How does a protein grip a surface where greasy side chains sit among charged ones? It has to cover the hydrocarbon without stranding polar groups that were comfortable in water. That is the problem posed by this mostly helical patch of SdhE, an FAD assembly factor from Rhodobacterales. Our binder is a nanobody, and every structure and outcome here comes from computation, with nothing measured.

Target: MTDVEINTLKRLRLRSWRRGMKEMDLILGSYADAHLADLDAGTIELYEEMLTENDQELYRWVSGQAAPPPRFAPLVSEITAHMSDGLNKSRSS

Starting nanobody: QVQLQESGGGLVQPGGSLRLSCAASGSTSIILLMGWYRQPPGKQREWVATILANGEPYYADSVKGRFAISRDNAKNTVYLQMNDLKPEDTAVYYCNALDGYSMSWGQGTQVTVSS

Predicted structure:
Amino acid sequence: MTDVEINTLKRLRLRSWRRGMKEMDLILGSYADAHLADLDAGTIELYEEMLTENDQELYRWVSGQAAPPPRFAPLVSEITAHMSDGLNKSRSS
Amino acid sequence: QVQLQESGGGLVQPGGSLRLSCAASGSTSIILLMGWYRQPPGKQREWVATILANGEPYYADSVKGRFAISRDNAKNTVYLQMNDLKPEDTAVYYCNALDGYSMSWGQGTQVTVSS
């Protein structure tokens, strides 16, 4: 991974954790910490585009109150899956 | 619409412990987050702890090491084990939950830490 790629991931993690609504901080920040480094370059660009959306709209998409734009649907599905992934894994410490 | 019922509040001496429970009913989807906020007397509601559906817990700095959040997925219930309680923990504690449709709030349970 190049230095540019490392800095991009670090910046996007910070933006994911700094949403101004605790629930959105936890949803996007925990997803970014767990998965962002595994995304391909095209999906990273799409993730960055999604982060520019209004937090109220992101919340509605992730909570299922509204369908996301089709280009974001796979990403939103991945975020929702991340939120439930721990049902298959027990971790201590 | 998810409905939340808190229990377990009460009066306790400093250094004591309480365990809060909050049962969720009426959800037709997975509950993405469950957590606790509190409102101290005369102050604004503040975040305490949240647990994700994946089991990852998160805490406010003021309660780290003293409070433990957990959930029982079979019962759709979240718990807050509160240890080493201090007078500043006195508050109405509110459960919240985010399902795939909305954020829901309980009615609150009073915790009083005083001699």

Numbering runs sequentially along each chain, with no antibody scheme. Substitutions are always in the binder, and each mutant is compared with its parent, the best design so far.

## Mutant 1

Problem: What does Leu33→Ile/Gly55→Ala/Asp99→Ser do to the interaction?

Solution: It is predicted to loosen it greatly, so the parent stays. In CDR1, Leu33 touches the target's Glu23, Leu26, Ile27 and Met83, and isoleucine, which branches closer to the backbone, misses Leu26. The binder's Ala53 also loses its backbone hydrogen bond to Met83. Positions 55 and 99 make little or no contact, though they cannot be cleared of blame.

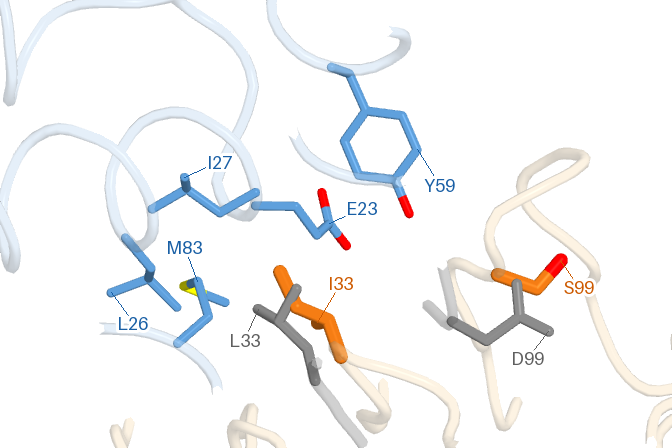
Leu33→Ile and Asp99→Ser near the target's Glu23, Leu26, Ile27, Tyr59 and Met83, with old side chains gray, new ones orange and target residues blue. In every panel, a dashed line is a polar contact in that particular model; the discussion ignores those that don't recur across predictions.

## Mutant 2

Problem: Which binds more strongly, Asn96→Asp/Leu98→Val/Tyr101→Trp or the parent?

Solution: The parent, by a wide predicted margin. Its CDR3 hydrogen-bonds to the target's Glu23 through Asn96 and to Gln65 through the Tyr101 backbone, while Leu98 rests on the target's Tyr59. The mutant has no reliable placement. Aspartate would face Glu23 with a like charge, a plausible cause, though the other substitutions may contribute.

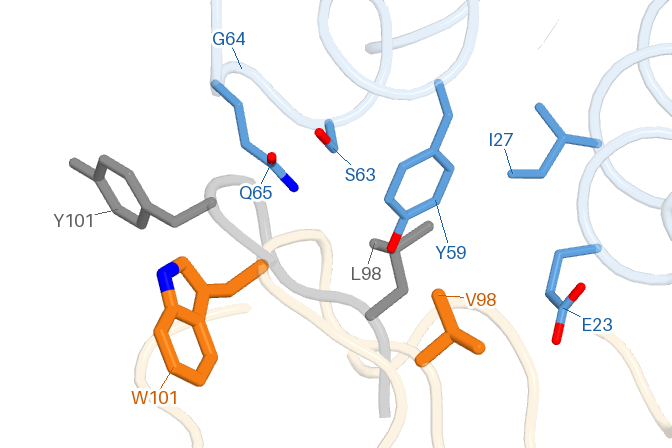
Tyr101→Trp and Leu98→Val near the target's Glu23, Tyr59, Ser63 and Gln65.

## Mutant 3

Problem: Briefly, Ala53→Leu and binding?

Solution: Predicted binding improves, and this becomes the parent. Both side chains at this CDR2 position touch the target's Ser84, and leucine may cover more surface. The binder's Leu98 also reaches Glu23. Yet the backbone hydrogen bond from position 53 to the target's Met83 disappears, along with some packing elsewhere, so the contacts do not fully explain the gain.

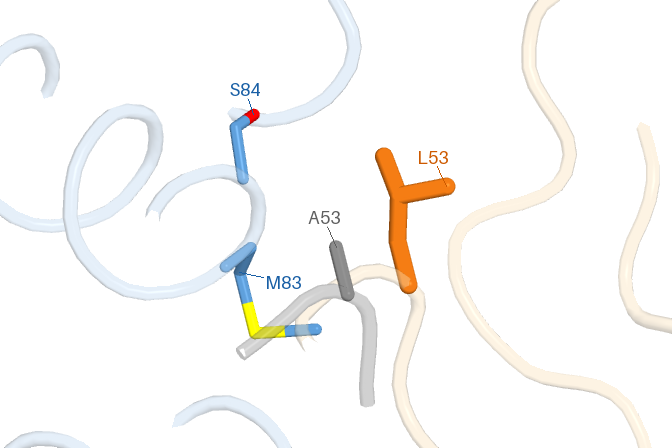
Ala53→Leu beside the target's Met83 and Ser84.

## Mutant 4

Problem: Does Leu32→Tyr/Leu52→Phe/Ser102→Gly give better affinity than the parent has?

Solution: Yes, modelled affinity is better, and all three carry forward. Leu52 touches only the target's Met83, whereas phenylalanine spans Leu26, Ile27 and Met83, a nonpolar patch well suited to a ring. Tyr32 keeps the target's Met83 and trades Ser63 for Thr80. Gly102 only grazes the target, and the binder's Leu33 loses Leu26. The broader reach of Phe52 is an appealing explanation, but it is not tested alone.

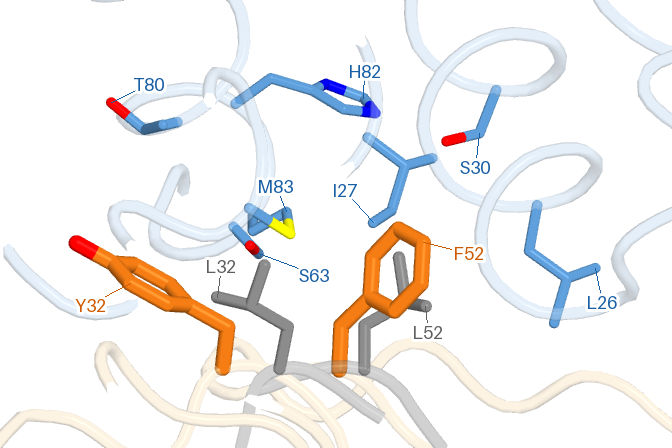
Leu52→Phe and Leu32→Tyr among the target's Leu26, Ile27, Ser63, Thr80 and Met83.

## Mutant 5

Problem: Does Leu33→Arg/Phe52→Trp/Met103→Lys tend to improve or spoil binding?

Solution: It is expected to spoil it badly, and the parent stands. Leu33 and Met103 both lie against the target's Glu23, so positive charges might seem welcome, but no dependable complex emerges. Arginine could end up buried beside the target's Ile27, and tryptophan may be too large for the patch under Phe52.

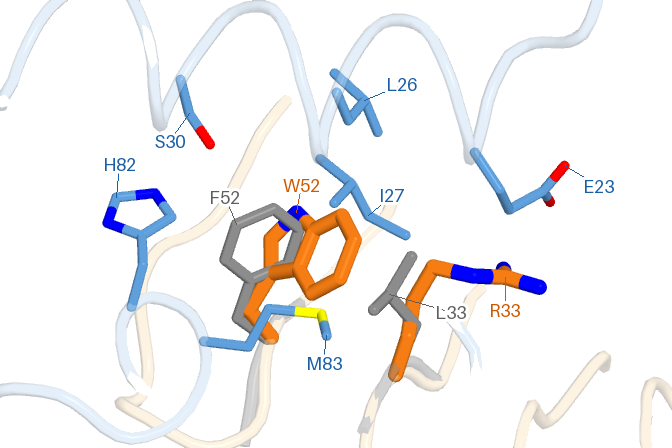
Phe52→Trp and Leu33→Arg, overlaid on the parent's pose, near the target's Glu23, Leu26, Ile27 and Met83.

## Mutant 6

Problem: How does Asn54→Gly/Gly100→Gln/Gly102→Leu affect the interaction?

Solution: The prediction is a much looser interaction, so we keep the parent. In CDR2, Asn54 hydrogen-bonds to the target's backbone at His82, Met83 and Asp85, and glycine has no side chain to join that network. The original CDR3 glycines only skim the target but may permit a bend that larger residues resist. With the mutant's position uncertain, both ideas remain inferences.

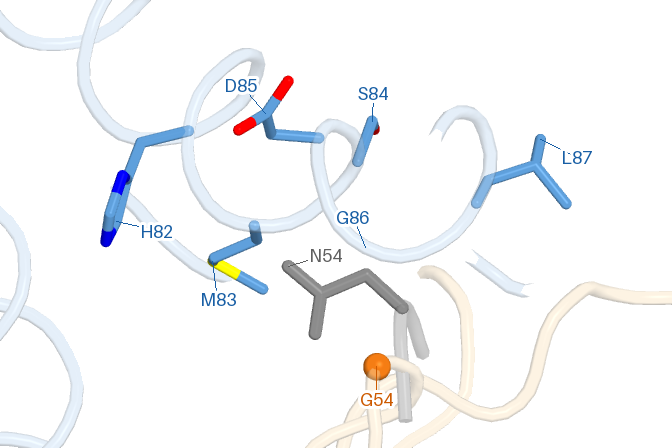
Asn54→Gly beside the target's His82, Met83, Ser84 and Asp85.

## Mutant 7

Problem: Rank Asn54→Tyr against the parent: which binds more strongly?

Solution: The parent is computed to be far stronger and stays. Tyrosine touches only the target's Asp85, losing the hydrogen bonds of Asn54 and its packing on Met83 and Ser84. This lone substitution suggests that a short amide fits the target's backbone in a way that a hydroxyl on a long, rigid ring cannot.

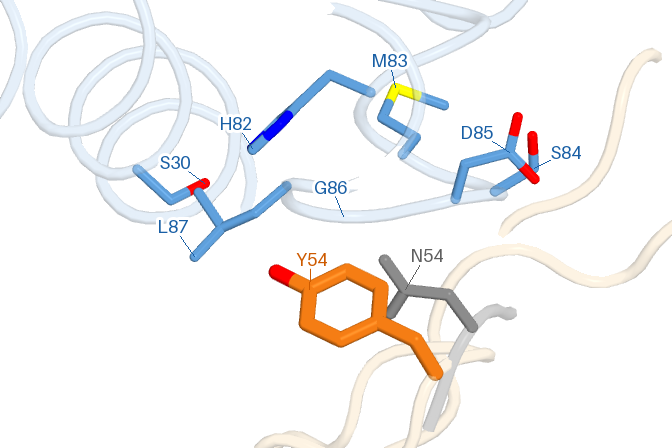
Asn54→Tyr near the target's His82, Met83, Ser84 and Asp85.

## Mutant 8

Problem: In short, what does Leu53→Phe/Asn54→Phe/Leu98→Ile mean for binding?

Solution: Predicted binding is severely impaired, and nothing carries forward. Phe54 lies along the target from Met83 to Gly86 without any hydrogen bond. Phe53 keeps the target's Ser84 but loses Leu87, while Ile98 keeps Tyr59 and exchanges Ser63 for Glu23. Packing apparently cannot replace the polar bonds at position 54, although the blame may be shared.

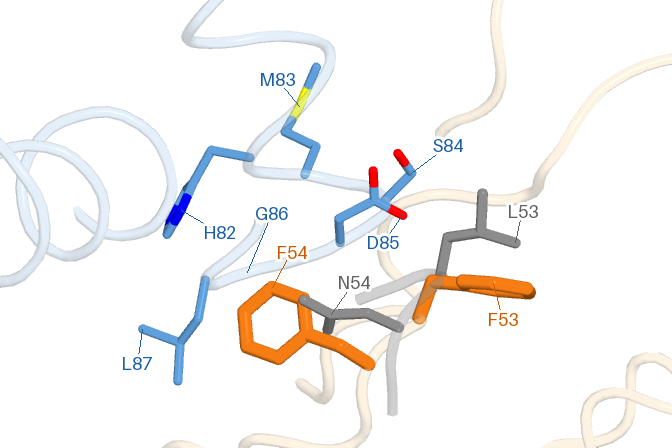
Asn54→Phe and Leu53→Phe along the target's His82 to Leu87.

## Mutant 9

Problem: Does Thr50→Ile/Phe52→Pro/Asp99→Leu raise affinity above the parent's?

Solution: No, expected affinity is far poorer, and the parent remains. Thr50 and Phe52 both contact the target's Leu26, while Asp99 only brushes Ser63. The mutant cannot be placed with confidence. Proline removes the ring covering the nonpolar patch and restricts the backbone, which could deform CDR2.

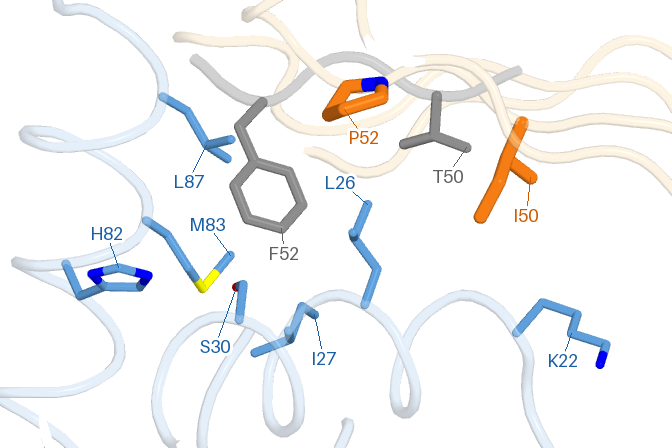
Phe52→Pro and Thr50→Ile near the target's Leu26, Ile27 and Met83.

## Mutant 10

Problem: Is Tyr32→Leu/Asn54→Val/Leu98→Tyr likely to help or harm binding?

Solution: It is predicted to do great harm, so it is dropped. No trustworthy arrangement remains to inspect. Valine lacks the amide of Asn54, and tyrosine may crowd the spot where Leu98 meets the target's Tyr59 and Ser63. Leu32 gives up the ring that touches the target's Thr80 and Met83, but earlier parents tolerate leucine there.

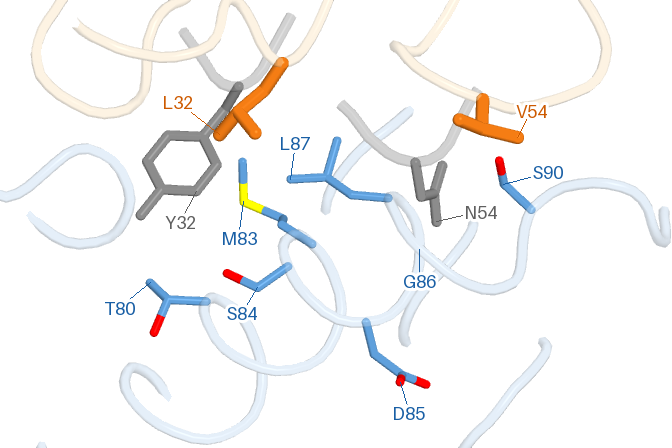
Asn54→Val and Tyr32→Leu near the target's Thr80, Met83, Ser84 and Asp85.

## Mutant 11

Problem: What happens to the interaction with Tyr32→Asp/Phe52→Ala/Tyr101→Leu?

Solution: It loosens sharply in the prediction, and the parent holds. Tyr32 and Phe52 both cover the target's Met83, while Tyr101 now hardly meets Gln65. The mutant's placement is unclear, but alanine would leave the nonpolar patch uncovered and aspartate would bring a charge close to it.

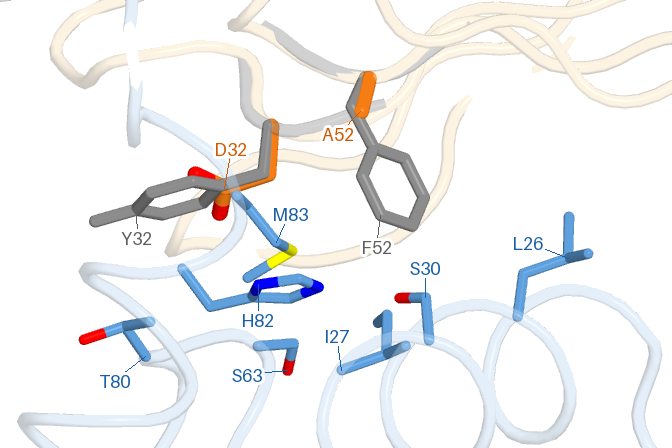
Tyr32→Asp and Phe52→Ala, overlaid on the parent's pose, near the target's Leu26, Ile27, Thr80 and Met83.

## Mutant 12

Problem: Which is the stronger binder, Tyr32→Ile/Leu53→Ser/Tyr58→Arg or the parent?

Solution: The parent appears stronger in the model and is kept. Arg58 retains the target's Leu26, adds Trp17 and hydrogen-bonds to Ser30. Ser53 bonds to the target's Met83 backbone but gives up packing on Ser84 and Leu87, and Ile32 trades Thr80 for Ser63. Perhaps the new hydrogen bonds, which must compete with water, do not repay the lost packing.

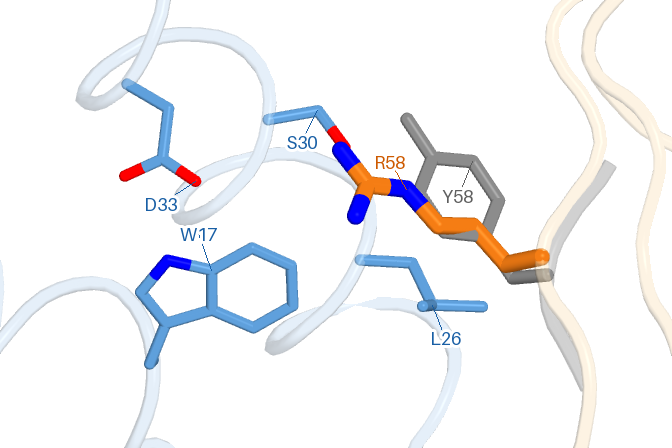
Tyr58→Arg near the target's Trp17, Leu26 and Ser30.

## Mutant 13

Problem: Briefly, how does binding fare with Asn54→Thr?

Solution: It is predicted to suffer, though less than with tyrosine, and the parent stays. Threonine touches the target's Ser84, Asp85 and Gly86 but makes none of asparagine's hydrogen bonds. The binder's Phe52 also slips off Met83. Being small and polar seems insufficient here without the amide's geometry.

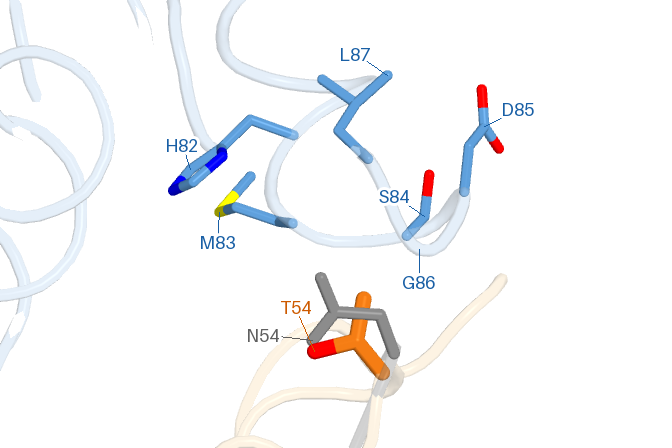
Asn54→Thr along the target's His82 to Gly86.

## Mutant 14

Problem: Does Tyr32→Arg/Leu53→Val/Asp99→Gly have better affinity than the parent?

Solution: Yes, computed affinity is better, making this the new parent. Arg32 preserves tyrosine's packing on the target's Thr80 and Met83 and adds a hydrogen bond to the Ser63 backbone, a natural job for a long chain with a polar tip. Val53 keeps the target's Ser84 but loses Leu87, and Gly99 stays peripheral. The binder's Asn54 gains another bond to the Met83 backbone, and its Leu98 regains Glu23. No single substitution can claim the credit.

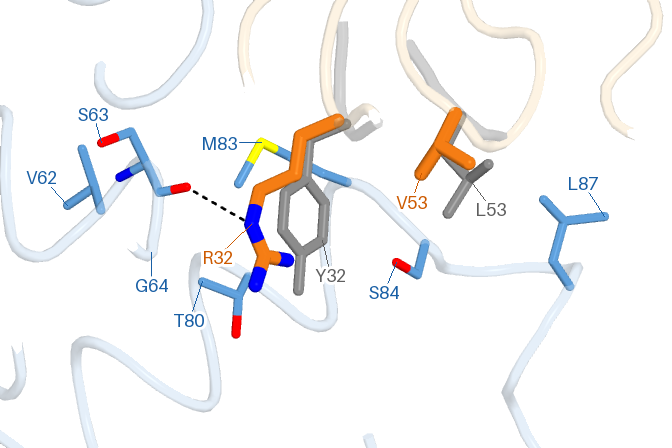
Tyr32→Arg and Leu53→Val near the target's Ser63, Thr80, Met83, Ser84 and Leu87.

## Mutant 15

Problem: Would Asn96→Leu tend to improve binding or spoil it?

Solution: It is expected to spoil it severely, so the parent is retained. Asn96 hydrogen-bonds to the target's Glu23, and this one change leaves no convincing complex. Leucine is similar in size but, like the aspartate tried earlier, offers no side-chain donor. The target's carboxylate probably needs that partner once the binder shields it from water.

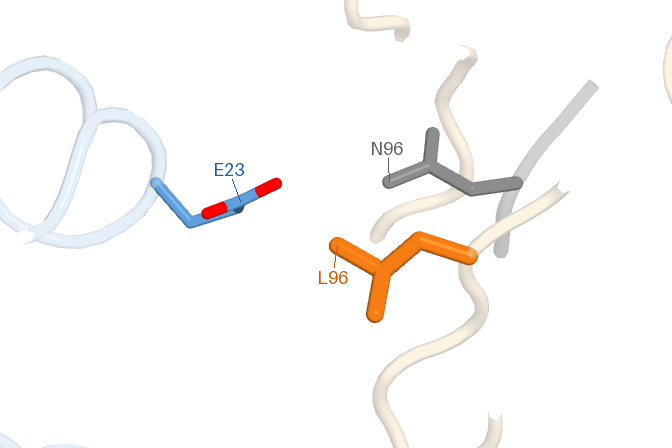
Asn96→Leu beside the target's Glu23.

## Mutant 16

Problem: What does Leu33→Thr/Phe52→Tyr/Gly100→Leu do to the interaction?

Solution: It is predicted to weaken it greatly, leaving the parent in place. The bound position is uncertain. Threonine may cover the target's Ile27 less well than Leu33, and tyrosine adds a hydroxyl near the nonpolar patch under Phe52. Leucine could also strain CDR3, where Gly100 passes close to the target's Ser63, Gly64 and Gln65.

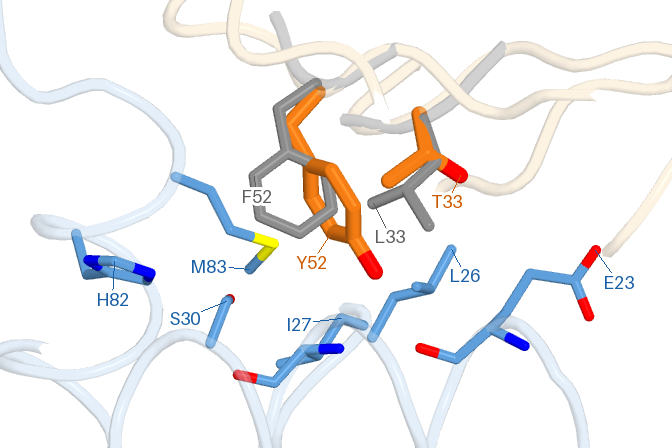
Phe52→Tyr and Leu33→Thr, overlaid on the parent's pose, near the target's Glu23, Leu26, Ile27 and Met83.

## What this target wants

The best design is mutant 14, which differs from the start by Leu32→Arg/Leu52→Phe/Ala53→Val/Asp99→Gly/Ser102→Gly. It is predicted to bind far better than the starting nanobody, with a confidently modelled interface.

Best design: QVQLQESGGGLVQPGGSLRLSCAASGSTSIIRLMGWYRQPPGKQREWVATIFVNGEPYYADSVKGRFAISRDNAKNTVYLQMNDLKPEDTAVYYCNALGGYGMSWGQGTQVTVSS

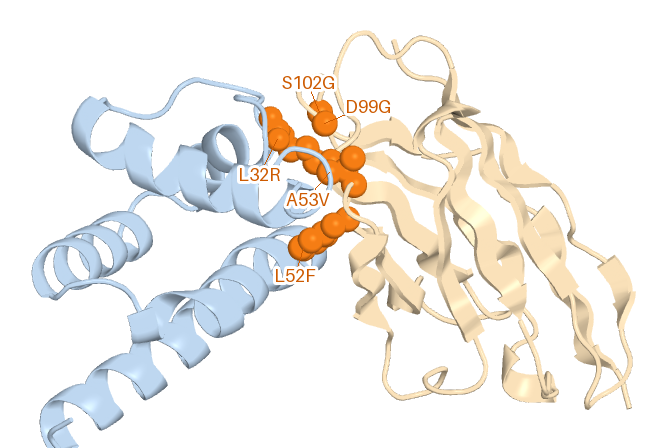
The whole complex, with the target pale blue, the binder pale orange and side chains that differ from the start as orange spheres.

The predictions favor a nonpolar center with precisely placed polar partners. The clearest evidence concerns the binder's asparagines: Asn54 reads the target's backbone at His82, Met83 and Asp85, while Asn96 joins the binder's Tyr37 in hydrogen-bonding to Glu23.

Between them, the favored binder covers the target's Leu26, Ile27 and Met83 with Phe52, supported by Leu33 on Ile27. Its Arg32 packs on Met83 while reaching the Ser63 backbone, and its Leu98 lies against Glu23, Tyr59 and Ser63. These preferences come from combined substitutions and are less certain. Position 53 appears to suit a medium aliphatic side chain, leucine or valine, against the target's Ser84.

The predictions argue against replacing either asparagine and, more tentatively, against charge at position 33, changing the ring at 52 or adding bulk at the CDR3 glycines. They favor extra packing that leaves the key hydrogen bonds intact.